# Reading a nanobody interface with a bacterial thioester hydrolase

The target is a putative acyl-CoA thioester hydrolase from bacteria.

Target sequence: MNTLLIQKREEISETRVAKMVFPSTTNHYDTLFGGEALKWMDEVAYIAATRFARKQVVTISTEQVDFKRPIPSGILVELVARVVKVGRTSLKVEVDIFLEELYSDKREKAITGAFNFVAIDENKKPTPIFDDEA

Starting nanobody: ELQLVESGGGLVQAGGSLTVSCAASGFTFSVYGMGWSRQAPGKERELVAYISPGGFTNYEDTVKGRFTISRDNAKNTLYLQMNSLKPEDTAMYYCARLVYNEGLSMYWGQGTQVTVSG

The predicted pose of the binder on its target:
């Protein structure tokens, strides 16, 4: 019934963020690992989920695939978040991280992850993504 | 086997501070949303603080600005720093792992008692 609504919400909720990657101090020099990537992915996934639902959401869990590639200093990183599954109170958002060189056409996927969200009301209780009246 | 072990509770004077912590084992800590719930005598258990896998936080209004949730994924440990404690904060505090199903559920530990006097 609401297939067109779902498709439209998927399109308008897609979120893209570009960032510069700078050298970390001692423990993260030329690779994009761990907590920073997770934080960035969680943030853009949250934005996509919020744009889709227009309700407060909480992240339940995530899984990632790291392609184990060296990441040069001074490279662009683009995160792309898309809603890929819609449940009654839940959303799954897929986030890709692409590496892009500043002065060439080279672009490649470095990380992908999936984020599971639940929409909640003001009492922190699960609430439907789509209101019955909408 | 999934285990959540809270510690750090105790008696504190009103206006004081306390940190409670939770040691997690038996699951991949870093990929789950985590929270702190509390239950005062005669009251229902309530989620007071939440933190996502990537560090995004959310707080119940009555503790906002006084409590800070944090996590150390390398040590599989969840923390709650509680400042400006009030007698109404007296409760058993539970570490919770969020669980996805048709709704929102949680696994909890045994809890740690926080008692605020004065």
């Amino acid at each position: 019934m609401n297939t067109l609504l779902i498709q439209k919400r998927e399109e308008i909720s897609e979120t893209r963020v570009a960032k510069m990657v700078f050298p970390s101090t001692t423990n993260h020099y030329d690779t994009l690992f761990g907590g920073e990537a997770l934080k960035w992915m969680d943030e853009v996934a949250y934005i996509a989920a919020t744009r889709f639902a227009r309700k407060q959401v909480v992240t339940i869990s995530t899984e990632q695939v790291d392609f184990k590639r060296p990441i040069p200093s001074g490279i662009l990183v683009e995160l792309v978040a898309r809603v890929v599954k819609v449940g009654r109170t839940s959303l799954k958002v897929e986030v890709d991280i692409f590496l892009e060189e500043l002065y060439s056409d080279k672009r490649e996927k470095a990380i992908t992850g999936a984020f599971n969200f639940v929409a909640i009301d003001e009492n922190k209780k699960p609430t439907p993504i789509f209101d019955d009246e909408a | 086997e999934l285990q959540l072990v809270e510690s750090g509770g105790g008696l504190v004077q009103a206006g004081g501070s306390l940190t409670v912590s939770c040691a997690a084992s038996g699951f991949t800590f870093s990929v789950y949303g985590m929270g702190w719930s509390r239950q005062a005598p005669g009251k229902e258990r309530e989620l007071v603080a939440y933190i996502s896998p990537g560090g995004f936080t959310n707080y119940e209004d009555t503790v906002k600005g006084r409590f800070t949730i944090s996590r150390d994924n390398a040590k599989n440990t969840l923390y709650l720093q509680m400042n400006s404690l009030k007698p109404e904060d007296t409760a058993m505090y539970y570490c919770a792992r969020l669980v996805y199903n048709e709704g929102l559920s949680m696994y909890w530990g045994q809890g740690t008692q926080v008692t605020v006097s004065g």

Every structure here, and every verdict on whether a change strengthens, weakens or preserves binding, is computed rather than measured.

## CDR1 and the target strand at I60 to T62

Q: The binder's V31 rests against target T62, and their backbones share a hydrogen bond. Would ordering V31N give me a better binder than the starting baseline?

A: Yes, a better binder is predicted, and it becomes the baseline. N31 keeps both interactions, while the binder's Y100 loses contact with target V118. A polar amide may suit the neighboring threonine, but the contacts do not explain the gain.

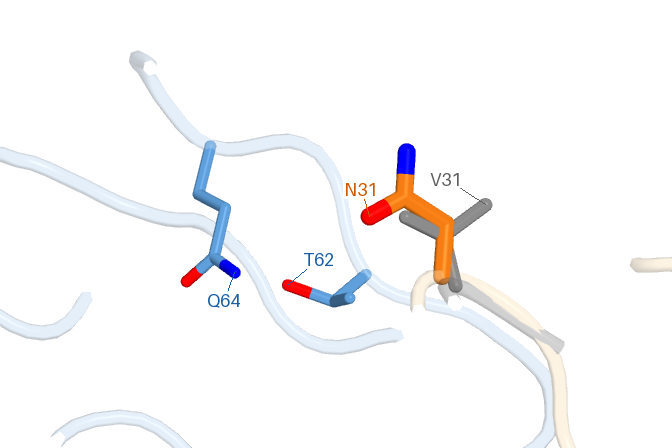
V31N beside target T62 and Q64, with the old side chain gray, the new one orange and target residues blue. Here and below, any dashes link polar atoms that lie close in one sampled model; a bond that most other predictions lack is treated as absent in the text.

Q: The binder's Y32 lies against target S61, while its N101 has no lasting target contact. With Y32Q/N101I, does the binder become less sticky?

A: Yes, it is predicted to be less sticky, so the baseline stays. The complex cannot be modelled reliably, and neither change can be singled out.

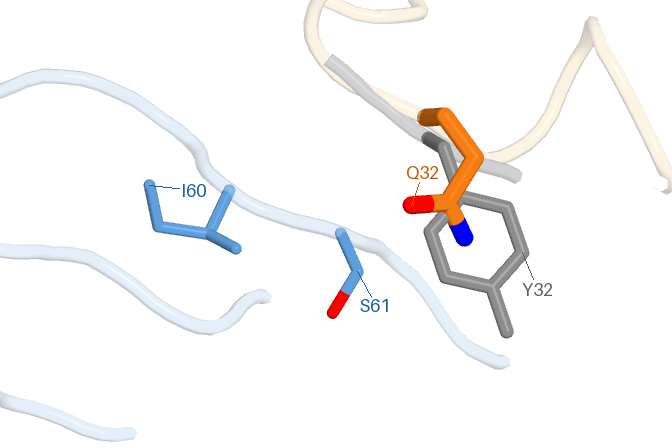
Y32Q with target I60 and S61.

Q: The binder's Y32 meets target S61, and its E102 grazes target T89. Will Y32I/E102G let it engage the target more strongly?

A: No, far less strongly by prediction, and both changes are dropped. No dependable binding arrangement emerges, and this design alone cannot separate their effects.

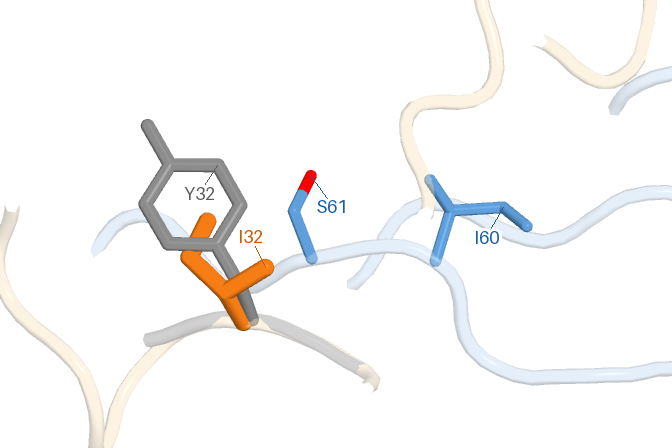
Y32I, laid onto the baseline's pose, near target I60 and S61.

## Packing across the three binding loops

Q: In CDR2, the binder's P53 nestles among target L38, T59 and T62. Would P53S disrupt binding?

A: Yes, predicted binding is severely disrupted, so proline stays. The design has no trustworthy placement on the target. Serine probably sacrifices both the ring's nonpolar packing and its restraint on the loop.

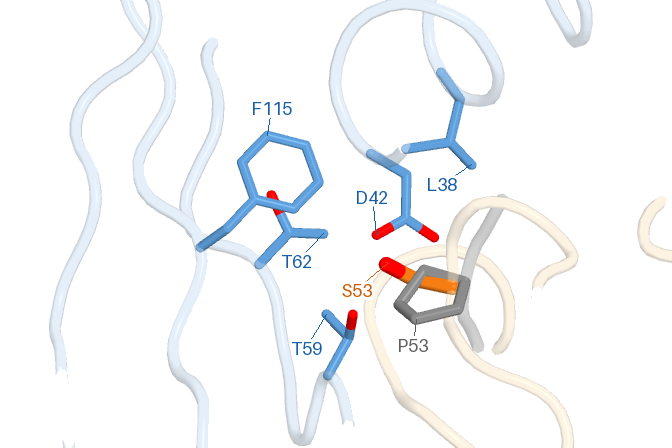
P53S, overlaid on the baseline's pose, among target L38, D42, T59 and T62.

Q: In CDR3, the binder's L98 leans on target I60. Would ordering L98I give me a better binder than I have now?

A: No, a much worse binder is expected, with no clear bound structure, and leucine stays. Isoleucine is the same size but branches nearer the backbone, so shape probably matters here as well as greasiness.

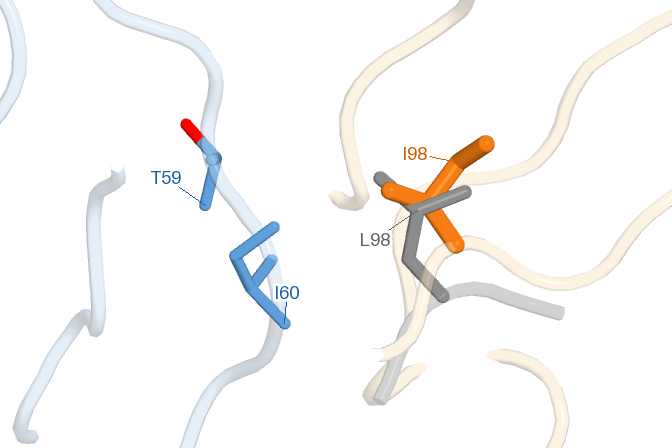
L98I beside target T59 and I60.

Q: With Y32I alone, replacing the binder ring that touches target S61, does the binder become less sticky?

A: Yes, far less sticky in the prediction, so tyrosine stays. The pose is uncertain, but Y32I evidently does harm without E102G. A short, branched side chain probably cannot replace the broad aromatic face.

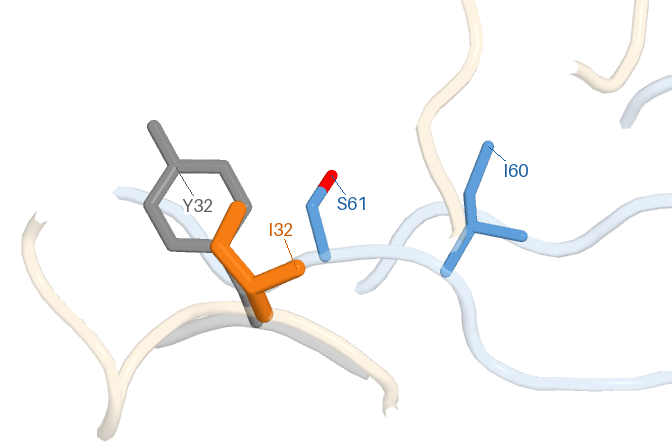
Y32I next to target I60 and S61.

## Charged side chains in CDR3 and CDR2

Q: The binder's E102 only brushes target T89. Will E102D let the binder engage the target more strongly?

A: No, about as strongly by calculation, and the baseline is unchanged. The shorter D102 keeps the negative charge but makes no persistent contact, suggesting that the touch on T89 contributes little.

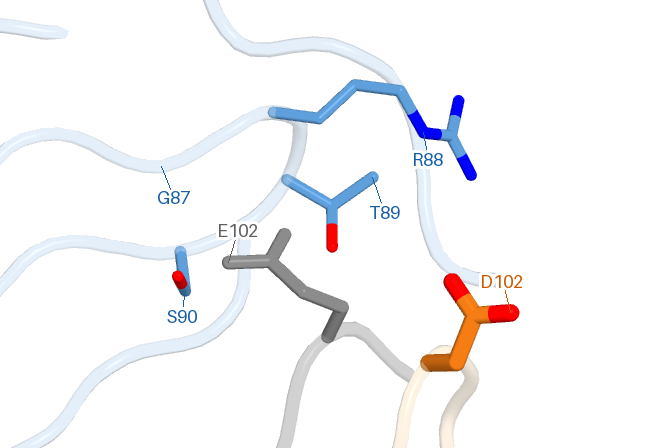
E102D near target G87, R88, T89 and S90.

Q: In the baseline, the binder's F56 sits against target D42 and E43, and its E102 skims target T89. Would F56R/E102D disrupt binding?

A: No, it enhances predicted binding, and both changes enter the baseline. R56 forms a salt bridge with target D42, lies against Y46 and hydrogen-bonds to T59, while D102 just grazes T89. Since E102D alone is neutral, F56R is the likely source of the gain: a positive side chain should suit this acidic helix better than a nonpolar ring.

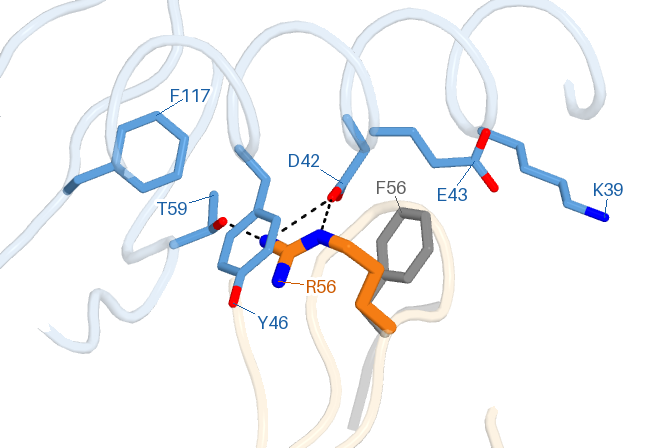
F56R among target D42, E43, Y46 and T59.

## Bulky side chains along CDR3

Q: The binder's Y100 touches target I60 and, in this baseline, V118. Would ordering Y100L give me a better binder?

A: Yes, the prediction is a better binder, and Y100L is carried forward. L100 keeps the I60 contact and meets target N116 instead of V118. A smaller nonpolar side chain may settle more comfortably onto these strands.

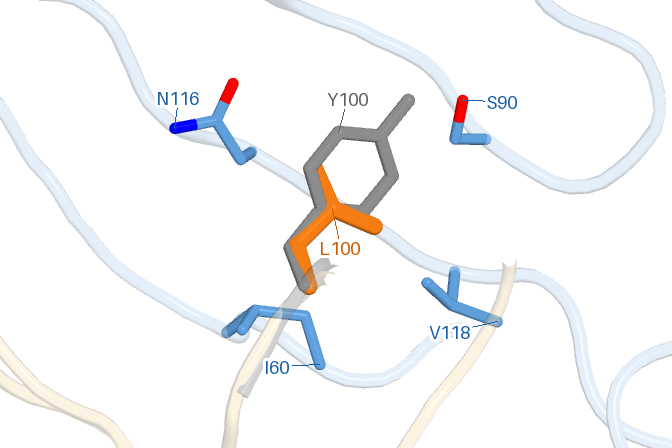
Y100L with target I60, S90, N116 and V118.

Q: The binder's M106 has no regular contact with the target. With M106F, does the binder become less sticky?

A: No, it is computed to be about equally sticky, and the baseline keeps methionine. F106 finds no lasting partner either, which may be why this exchange matters little.

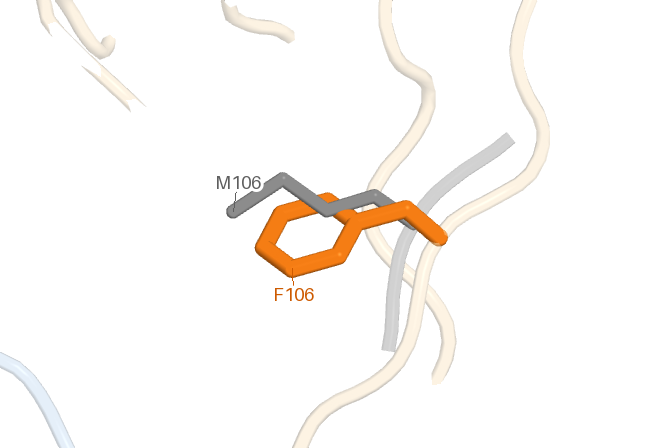
M106F, with no target residue close enough to draw.

## Where CDR1 and CDR2 meet strand and helix

Q: The binder's N31 contacts target T62 through packing and a backbone hydrogen bond. Will N31L let the binder engage more strongly?

A: No, it is predicted to engage much less strongly, so asparagine stays. L31 retains both interactions, leaving the loss unexplained by contacts. The position may favor an amide over a hydrocarbon.

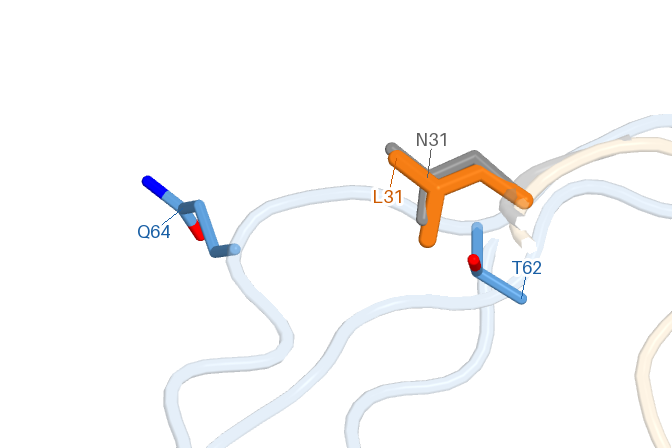
N31L beside target T62 and Q64.

Q: The backbone of the binder's G33 hydrogen-bonds to that of target I60. Would G33L disrupt binding?

A: Yes, computed binding is badly disrupted, and glycine stays. No convincing complex forms. With the backbones so close, there is probably no room for leucine.

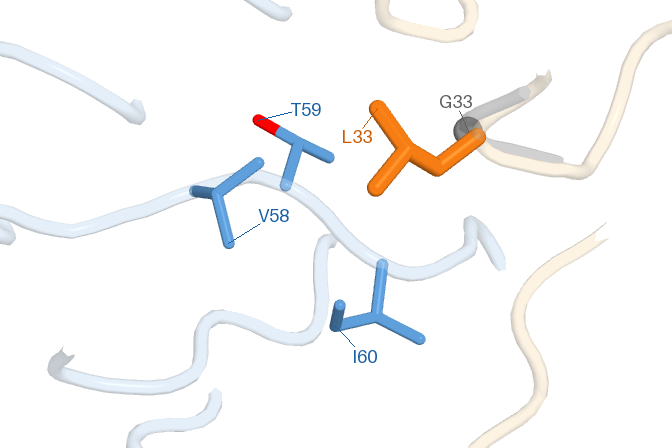
G33L with target V58, T59 and I60.

Q: The binder's R56 pairs with the charge of target D42 and also contacts Y46 and T59. Would ordering R56H give me a better binder?

A: No, a far worse binder is predicted, so arginine stays. H56 still touches Y46 but loses the salt bridge and the hydrogen bond to T59. Shorter and mostly uncharged, histidine likely shares phenylalanine's inability to offset the acid.

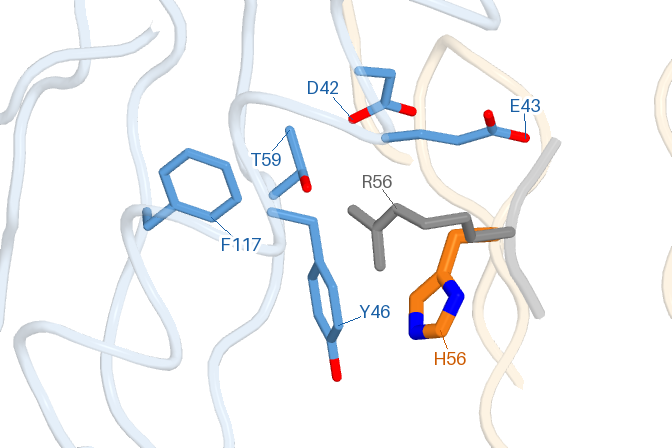
R56H among target D42, E43, Y46 and T59.

Q: The binder's N31 and G33 make backbone hydrogen bonds to target T62 and I60, respectively. With N31T/G33A, does the binder become less sticky?

A: Yes, it is expected to be much less sticky, and neither change is kept. Both hydrogen bonds survive, T31 still rests on T62, and A33 adds packing against I60, so the contacts show no obvious cause. The added methyl may crowd the strand, or the amide may be missed.

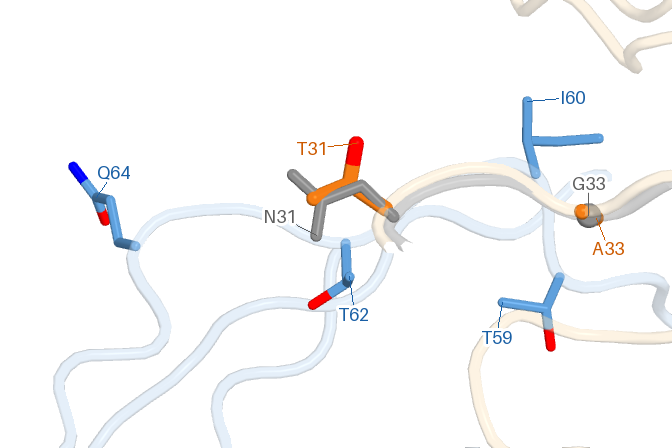
N31T/G33A along target T59, I60, T62 and Q64.

## CDR1 and CDR3 around target I60 and beyond

Q: The binder's G33 bonds to the backbone of target I60, and its L104 rests on target P126. Will G33W/L104M let it engage more strongly?

A: No, far less strongly in the model, and the baseline holds. The design cannot be placed with confidence. Crowding by tryptophan would fit the G33L result, although L104M may also contribute.

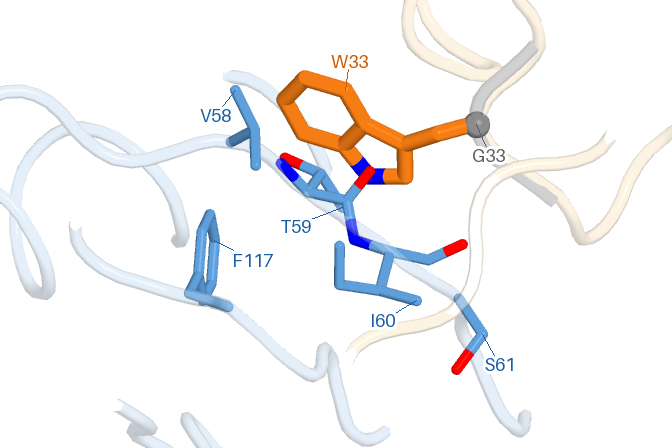
G33W, superimposed on the baseline's pose, near target V58, T59, I60 and S61.

Q: Neither N101 nor M106 of the binder stays in contact with the target. Would N101D/M106Y disrupt binding?

A: No, it enhances computed binding and becomes the baseline. Neither new residue gains a consistent target contact, so the contacts offer no explanation. An effect on CDR3 shape or overall charge is possible, and the credit belongs to the pair.

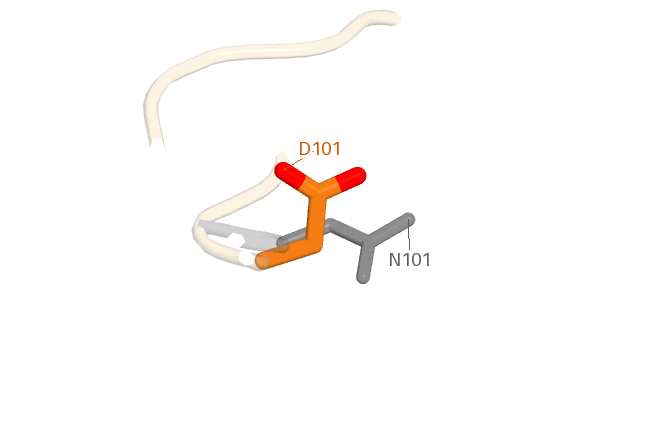
N101D, with no target residue near enough to show.

Q: The binder's N31 and Y32 lie against target T62 and S61, respectively. Would ordering N31L/Y32I give me a better binder than I have now?

A: No, a worse binder is predicted, and the baseline stays. L31 keeps the packing and backbone bond at T62, and I32 still touches S61. Each change alone causes a large loss in an earlier baseline; the contacts explain neither this loss nor why it is milder.

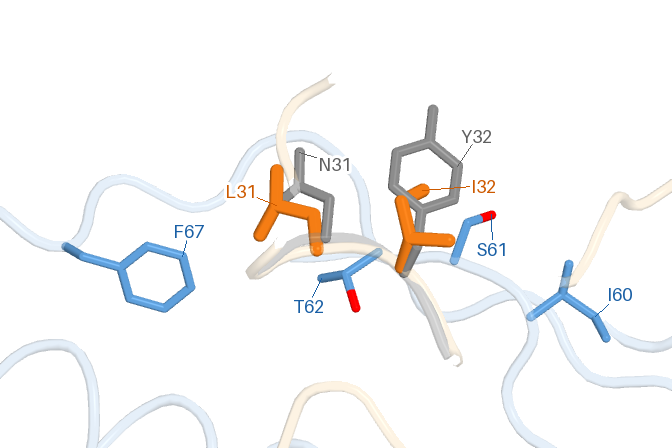
N31L/Y32I with target I60, S61, T62 and F67.

Q: The binder's L98 sits against target I60. With L98Y, does the binder become less sticky?

A: Yes, far less sticky by prediction, so leucine stays. Y98 touches target V58 as well as I60, and the binder's L104 picks up target V118. The larger ring may strain the fit despite the added contacts.

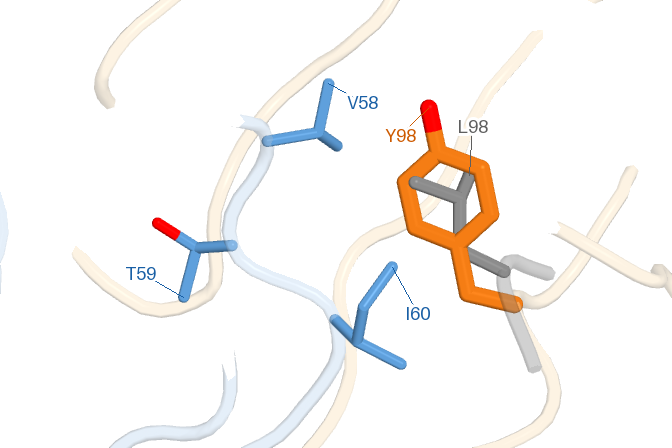
L98Y beside target V58, T59 and I60.

## The whole interface

The best design carries V31N/F56R/Y100L/N101D/E102D/M106Y. It is predicted to bind far better than the start, and its interface is modelled with confidence.

Final sequence: ELQLVESGGGLVQAGGSLTVSCAASGFTFSNYGMGWSRQAPGKERELVAYISPGGRTNYEDTVKGRFTISRDNAKNTLYLQMNSLKPEDTAMYYCARLVLDDGLSYYWGQGTQVTVSG

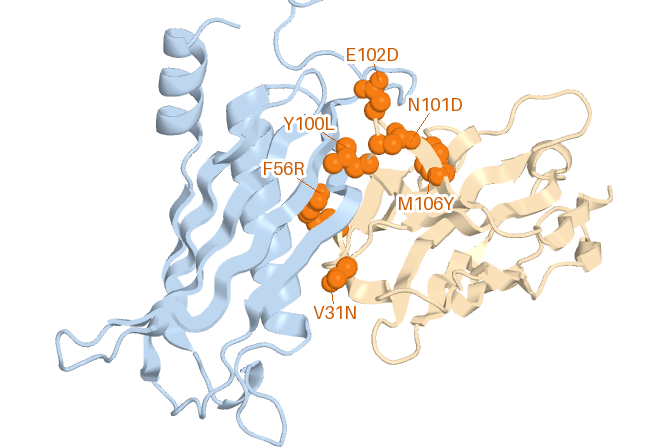
The final complex, with the target pale blue, the binder pale orange and side chains that differ from the start as orange spheres.

The predictions favor a binder that fits closely along the target strand from V58 to T62, with backbone hydrogen bonds from binder positions 31 and 33. Among the residues tried, they prefer asparagine at 31, tyrosine at 32 and glycine at 33. They also favor proline at 53 against target L38, T59 and T62, and leucines at 98 and 100 against target I60.

At the acidic helix, they favor a long, positive arginine at binder position 56 to pair with target D42, which also accepts hydrogen bonds from the binder's S52 and G54. The binder's Y50, N58 and L104 reach target T59, K124 and P126, respectively, though none is tested alone. Binder D101 and Y106 help as a pair without lasting target contact, and either acid serves at 102.

The predictions argue against bulk at binder position 33, leucine at 31, isoleucine at 32, serine at 53, histidine at 56, and isoleucine or tyrosine at 98. On this surface they appear to reward matching shape and charge more than simply adding contacts.